Side-chain requirements of a minibinder against an Avibacterium MORN repeat variant

The binder covered a broad surface of strands and adjoining loops on its target, a MORN repeat variant from Avibacterium. Aliphatic and aromatic side chains lay there alongside polar and charged ones. The binder itself had 70 residues and three helices.

Target sequence: MKKWLIIPAVLSLSSCTYLTCLDNFDGAVLPQCQKQQQQQPQEITSIDQVPEENRRIPKFKIEGEKDGPYITKAGNGRTLKTILKNGYFDQYVDIYHPNGKLHSHTPVKMGVPEGWSTGYTEQGKLRTKALYEKGRIIRAQLYNEKGEMIKELK

Starting binder sequence: MSKLEKFKEKLEKTRKELKENPLFGPFNAPGIMQMFLSIIKKETGVSEEDYDKVYDEVMKEYEEYYKKLQ

This is the structural model for those sequences.
Amino acid sequence: MKKWLIIPAVLSLSSCTYLTCLDNFDGAVLPQCQKQQQQQPQEITSIDQVPEENRRIPKFKIEGEKDGPYITKAGNGRTLKTILKNGYFDQYVDIYHPNGKLHSHTPVKMGVPEGWSTGYTEQGKLRTKALYEKGRIIRAQLYNEKGEMIKELK
Amino acid sequence: MSKLEKFKEKLEKTRKELKENPLFGPFNAPGIMQMFLSIIKKETGVSEEDYDKVYDEVMKEYEEYYKKLQ
Repeated sequence: MKKWLIIPAVLSLSSCTYLTCLDNFDGAVLPQCQKQQQQQPQEITSIDQVPEENRRIPKFKIEGEKDGPYITKAGNGRTLKTILKNGYFDQYVDIYHPNGKLHSHTPVKMGVPEGWSTGYTEQGKLRTKALYEKGRIIRAQLYNEKGEMIKELK
Repeated sequence: MSKLEKFKEKLEKTRKELKENPLFGPFNAPGIMQMFLSIIKKETGVSEEDYDKVYDEVMKEYEEYYKKLQ
């Protein structure tokens, strides 16, 4: 199975990712993401294990669009809807599955997530929740296909 | 530099920032990465066809991680 990732990160357009492996996992030298098998960082068990500067996400802003309702393609048949205010995603960002059911709802205030974000399967089952405070995630929950919470970070 | 190359460059910068933050695995998939992808699409003007290919690759990564947790 190792084929993953094997691949070191790289800026090459041919998908070689030597640079990514070096930068994103453990700094190991990569000629090819040796199979150290450390695909991911050690699983964290609480949010305070993440440095505060890494808990923030950038503001969501676009240019060149009028204020008011904004609809765009999110990819793979999904649709993104929000309200623009001075280019910022504002009030909420809703993404819909191709079948028209909600994929996710994220409250936002001037480009910054604030409140509970929820994500759903194409069948409408809750899959994830994350609580944001001023753009920082402070609680996160993951659910399985039976609707049971299988992991929570706080 | 082509529009696709600009898109990939901006996307890789974003993915590096998110992968250095372990909270952005499946817990953040509800829409955060899709918001970034939409913004980068708008910024670069990448074609719909190229955007959909990269979008599918990125979303497949998150789906595979989610399946491993079940």

At the start, the binder's second helix lay against target F60, F89, V93 and I95. The preceding loop reached target I47, I137 and K151, and the third helix ran from target K73 to L142. Every structure and binding effect described here was predicted by computation, not measured. Each step applied mutations to the best design so far.

Step 1. L23Y+F27K+Y62R altered the binder's loop and third helix. L23 had rested on target I47, V50 and I137, and F27 on target A140, Q141, K151 and L153, while Y62 had grazed target R127. The set was expected to reduce affinity greatly and was dropped. No reliable binding arrangement emerged, but tyrosine may have been too bulky at position 23, and the lysine may have been repelled by target K151.

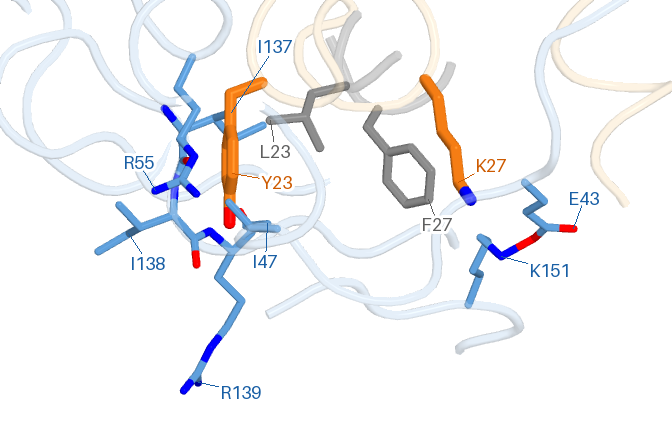
L23Y+F27K is overlaid on the earlier design's pose, with old side chains in gray, new ones in orange, and target residues including I47, I137 and K151 in blue. Each close-up shows one of several predicted models, with close polar atoms joined by dashes; the text goes by what most predictions agree on, which may be fewer bonds.

Step 2. Before E20Q+M35L+E63F, binder E20 had only brushed target N54, M35 had lain against target F60, F89, V93 and T106, and E63 had formed a salt bridge with target R127. A large reduction in affinity was expected, so the starting design stayed. The complex could not be modelled with confidence. Removing the charge pair or fitting leucine poorly into the hydrophobic patch could each have contributed.

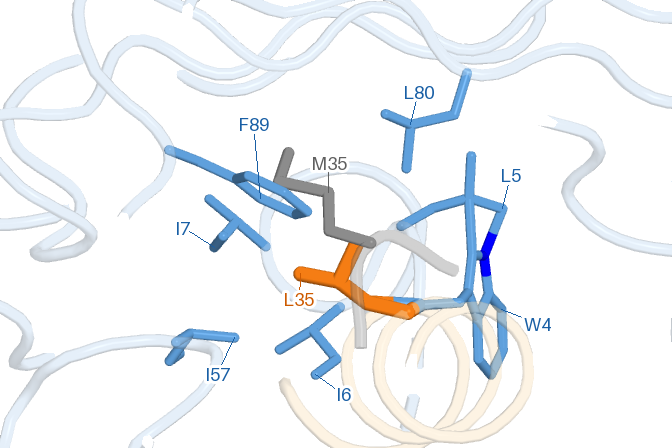
M35L is shown with target residues including I57, L80 and F89.

Step 3. F27E+M35I replaced the ring beside target K151 and L153 and the methionine on the patch around target F60 and F89. The pair was expected to enhance affinity and was carried forward. In a shifted pose, E27 formed a salt bridge with target K151, and I35 met target F60, L80, F89 and V93. Charge pairing and a more rigid hydrophobic side chain were both plausible benefits, though their effects could not be separated.

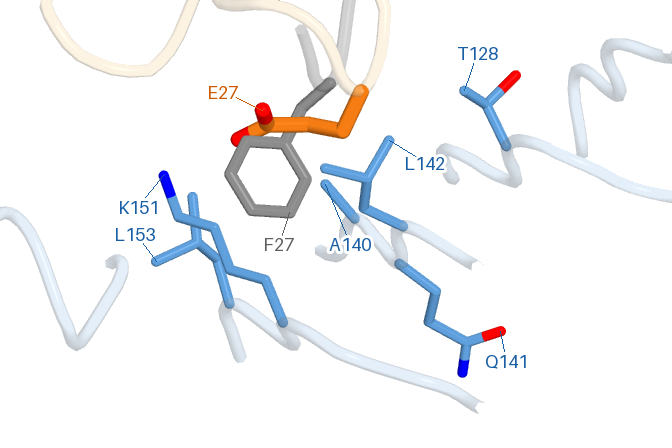
F27E appears among target A140, Q141, L142 and K151.

Step 4. E27D+Y55A shortened the acid paired with target K151 and removed a ring that had covered target A74, G75 and N76, hydrogen bonding to the G75 backbone and R78. Affinity was expected to fall, and neither mutation was kept. The binder moved and D27 retained the salt bridge, but A55 scarcely reached the target. Loss of the tyrosine therefore seemed the likelier cause.

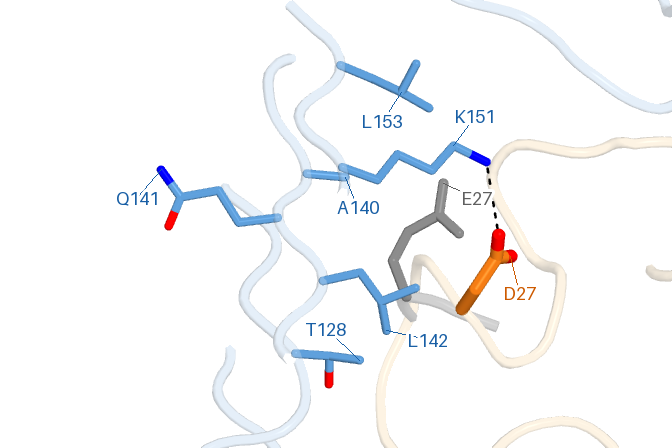
E27D is drawn beside target A140, L142 and K151.

Step 5. In T14I+K19E+S38V, only S38 had held a steady contact, a hydrogen bond to the backbone of target K73. Expected to enhance affinity, the combination became the best design so far. The pose adjusted, with I14 against target P58 and V38 against target A74 and L80, while E19 found no lasting partner. The added nonpolar contact probably outweighed the lost hydrogen bond.

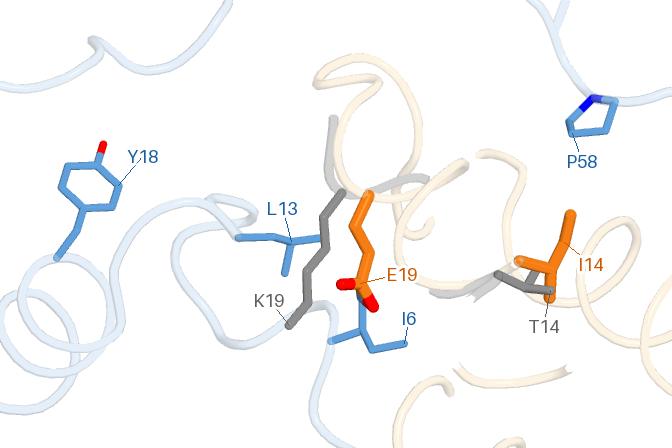
T14I+K19E is shown with target I6, L13, Y18 and P58.

Step 6. K8Y+L18N changed the first helix, where K8 had made no persistent contact and L18 had leaned on target P58. These mutations were expected to reduce affinity and were set aside. Both new side chains only skimmed the target, and binder I14 also lost contact with target P58. A polar asparagine may have disrupted the hydrophobic cover over that proline.

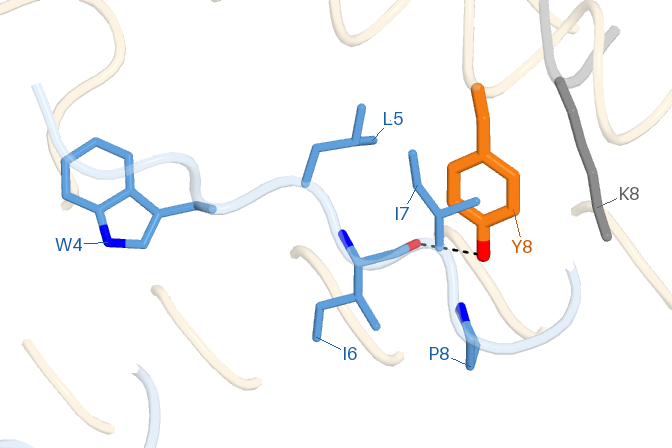
K8Y appears with target residues W4 through P8.

Step 7. E17G+Q34K replaced a glutamate that had grazed target P58 and a glutamine that had rested on target I95 and hydrogen bonded to H103. The expected loss of affinity was large, and the pair was discarded. Neither new residue engaged the target steadily, and the displaced binder lost the hydrogen bonds from its N21 to the target backbone. Lysine, whose side chain cannot accept a hydrogen bond, may have suited the histidine poorly, and glycine may have loosened the first helix.

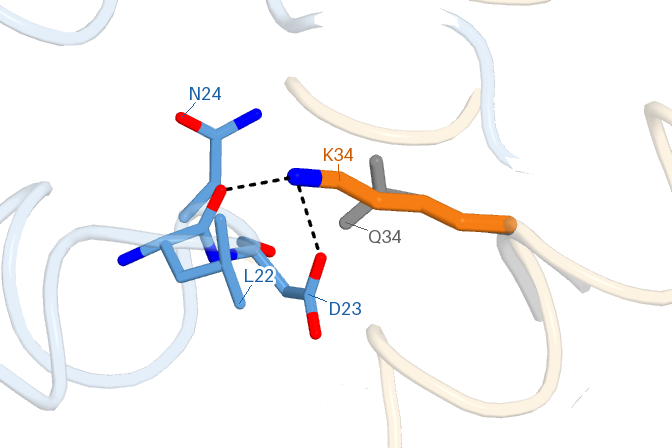
Q34K is shown with the old binder overlaid on the new pose, beside target L22, D23 and N24.

Step 8. L23S+G31I exchanged a leucine lying on target I47, V50, I137 and L153, and a glycine in marginal contact with target I95, H103 and S104. The changes were expected to enhance affinity, and both were retained. S23 hydrogen bonded to the backbones of target R55 and I137, while I31 settled against target S104. A small hydroxyl group may have anchored the loop as isoleucine filled space beside the second helix.

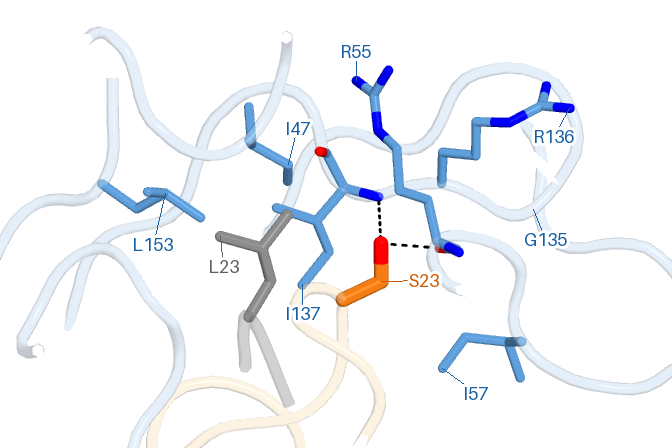
L23S is drawn among target R55, I57, R136 and I137.

Step 9. E17A+Q34K+D56S altered all three helices. E17 had lain on target P58, Q34 had engaged target I95 and H103, and D56 had just reached target N76. Together the mutations were expected to reduce affinity sharply, and none was kept. No dependable pose was obtained. Since alanine favors helices, suspicion moved from the glycine of step 7 toward Q34K, although both variants also lacked E17.

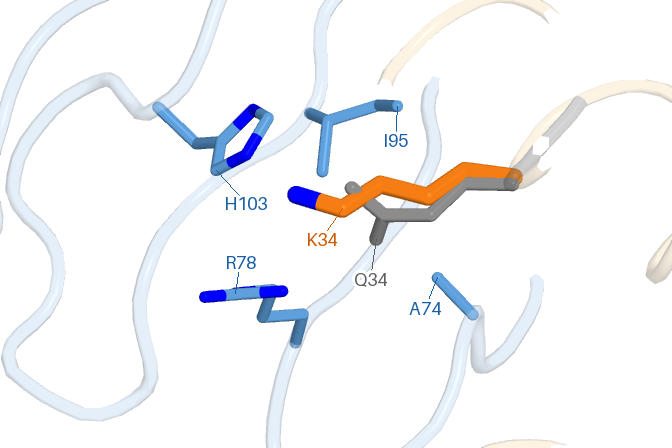
Q34K is overlaid on the earlier design's pose, with target A74, R78, I95 and H103.

Step 10. P22L+F24N+Q34R removed a proline set against target V50 and R55, a phenylalanine lightly touching target I57, and the glutamine bonded to target H103. Much lower affinity was expected, and the variant, which could not be placed reliably, was abandoned. A positive charge at position 34 was again a plausible cause, though losing proline could also have made the loop more flexible.

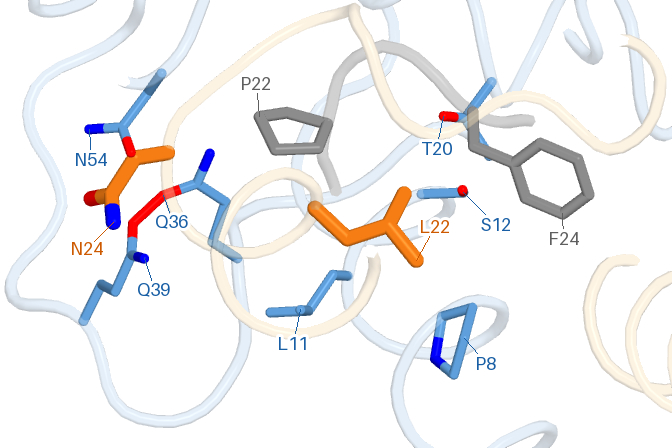
P22L+F24N appears with target residues including P8, L11 and N54.

Step 11. S23T+K42Y replaced the serine bonded to the backbones of target R55 and I137, and a lysine that had touched target I62 and paired with E65. Affinity was expected to remain about the same, so the step 8 design stood. T23 lost those backbone bonds but stayed in contact, whereas Y42 hydrogen bonded to target E65 and the backbone of target E63. Gains and losses may have cancelled.

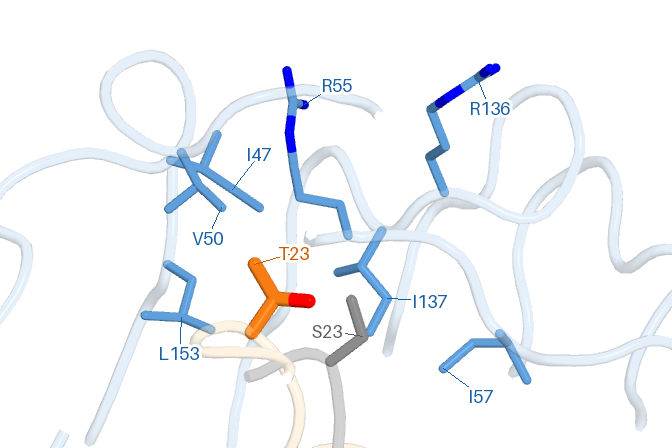
S23T is shown among target I47, R55, I57 and I137.

Step 12. Before R15K+Y51F, R15 had contacted target W4, and Y51 had rested on target A74 and hydrogen bonded to its backbone. Little change in affinity was expected, and the pair was not adopted. K15 had no stable partner, but F51 covered target A74 and G75, suggesting that the hydroxyl at this position was dispensable.

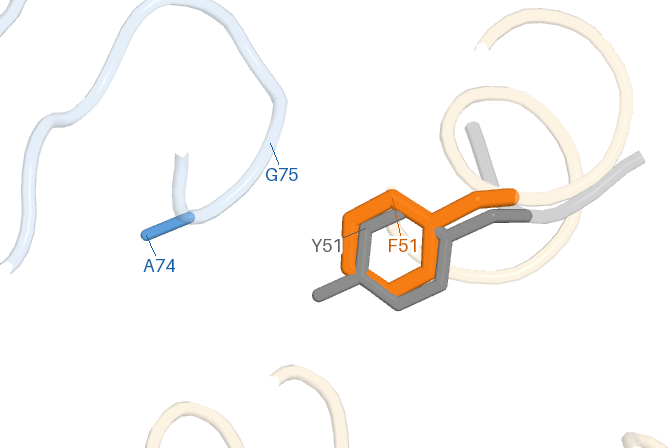
Y51F is drawn beside target A74 and G75.

Step 13. E61F+Y65V concerned the third helix, where E61 had lacked a steady contact and Y65 had only brushed target L11. The pair was expected to leave affinity essentially unchanged and was not carried forward. After a shift in pose, F61 met target L22 and V65 made no regular contact. Both positions were probably peripheral.

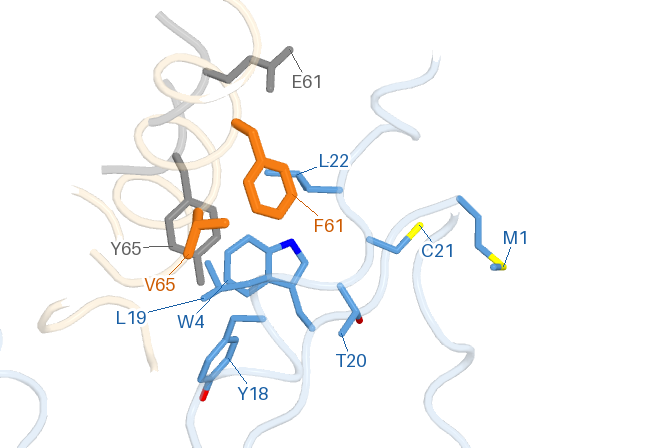
E61F+Y65V appears with target residues including W4, Y18 and L22.

Step 14. M33R+I35H changed a methionine with no consistent target partner and the isoleucine seated on target F60, F89 and V93. This combination was expected to reduce affinity severely and was rejected. Its position on the target was too uncertain for contacts to be assigned. A polar histidine probably suited the hydrophobic patch poorly, although the arginine could have contributed.

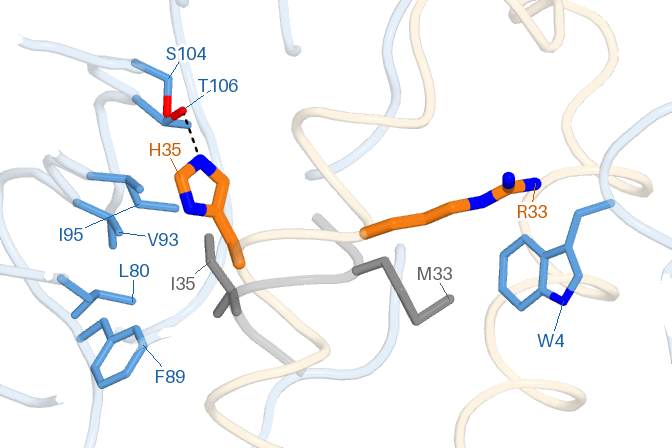
M33R+I35H is shown with target L80, F89, V93 and I95.

Step 15. E19K+N28D altered a glutamate that by then touched target L5, and an asparagine that had hydrogen bonded to target Y132 and lain against I137. Reduced affinity was expected, leaving the best design so far in place. The pose shifted and K19 had no steady contact, but D28 kept both partners. The contacts did not clearly explain the decline, which may have reflected the altered charges.

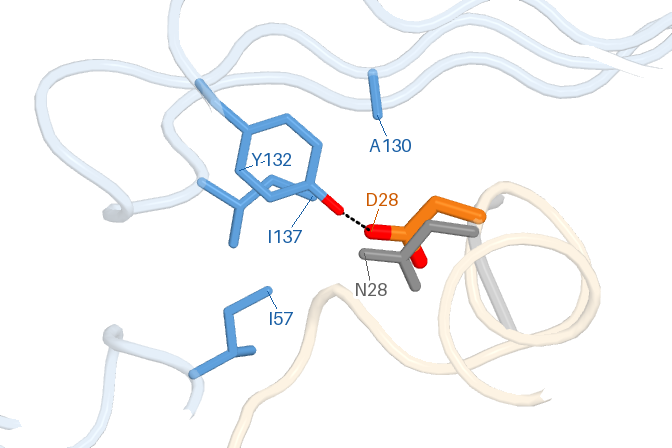
N28D is drawn among target I57, A130, Y132 and I137.

Step 16. For A29E+L69Y, the alanine had made no lasting contact and the leucine had only skimmed target L142 and I150. The mutations were expected to reduce affinity and were dropped. Neither new side chain gained a firm contact, while binder Q70 lost its hold on target N144 and E145. The larger ring may have disturbed the end of the binder.

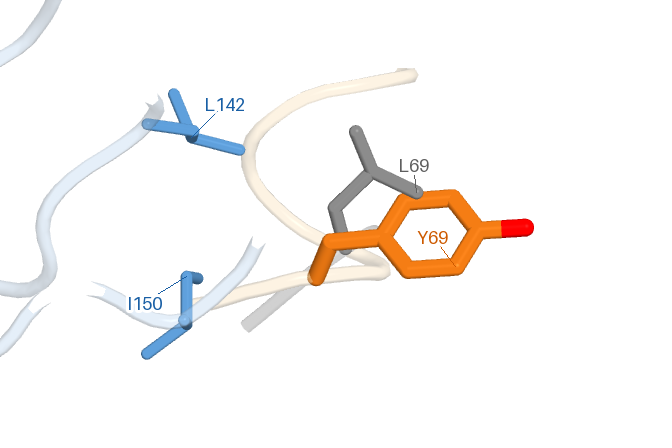
L69Y appears beside target L142 and I150.

Step 17. E20V+I35T replaced a glutamate in slight contact with target N54 and the isoleucine on target F60, F89 and V93. No appreciable change in affinity was expected, and the pair was not kept. V20 had no steady partner, while T35 met target F60, L80 and F89 in a shifted pose. Threonine shares isoleucine's branching at the beta carbon, so shape may have compensated for its polarity.

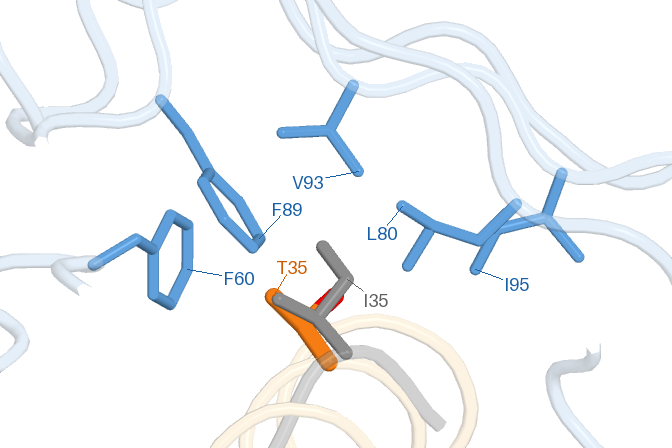
I35T is shown among target F60, L80, F89 and V93.

The best design overall was that of step 8, which carried T14I+K19E+L23S+F27E+G31I+M35I+S38V. Together these mutations were expected to enhance affinity greatly over the start, and the interface was predicted with confidence.

Final binder sequence: MSKLEKFKEKLEKIRKELEENPSFGPENAPIIMQIFLVIIKKETGVSEEDYDKVYDEVMKEYEEYYKKLQ

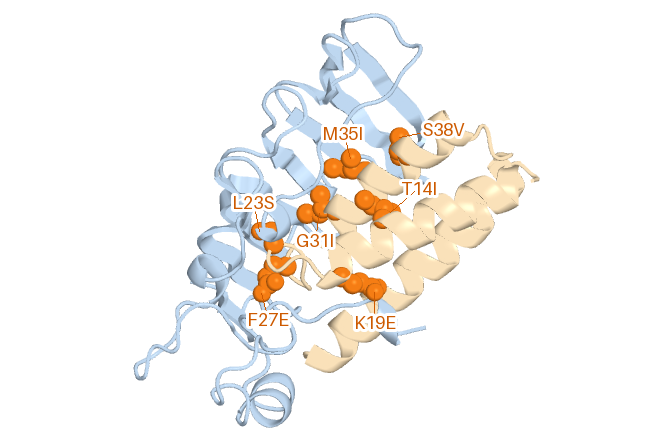
The whole final complex is shown with the target in pale blue, the binder in pale orange, and side chains that differ from the start as orange spheres.

The predictions favored a hydrophobic face on the binder's second helix, with I35, F36 and I39 around target F60, and I31 and V38 extending the contact. Position 35 accommodated beta-branched isoleucine or threonine, and its neighbor Q34 offered a neutral amide to target H103. In the binder's loop, the favored residues were a small hydroxyl-bearing side chain at 23, glutamate at 27 opposite target K151, and asparagine at 28 beside target Y132. Binder I14 and L18 supplied nonpolar surface near target P58. Along the third helix, the models supported an aromatic ring at 51, tyrosine at 55 and an acid at 63 facing target R127.

The predictions most consistently disfavored variants with lysine or arginine at binder position 34. They also disfavored those with histidine or leucine at 35, tyrosine at 23 together with lysine at 27, asparagine at 18, or alanine at 55. Because every step combined mutations, each of these single-position preferences remained an inference.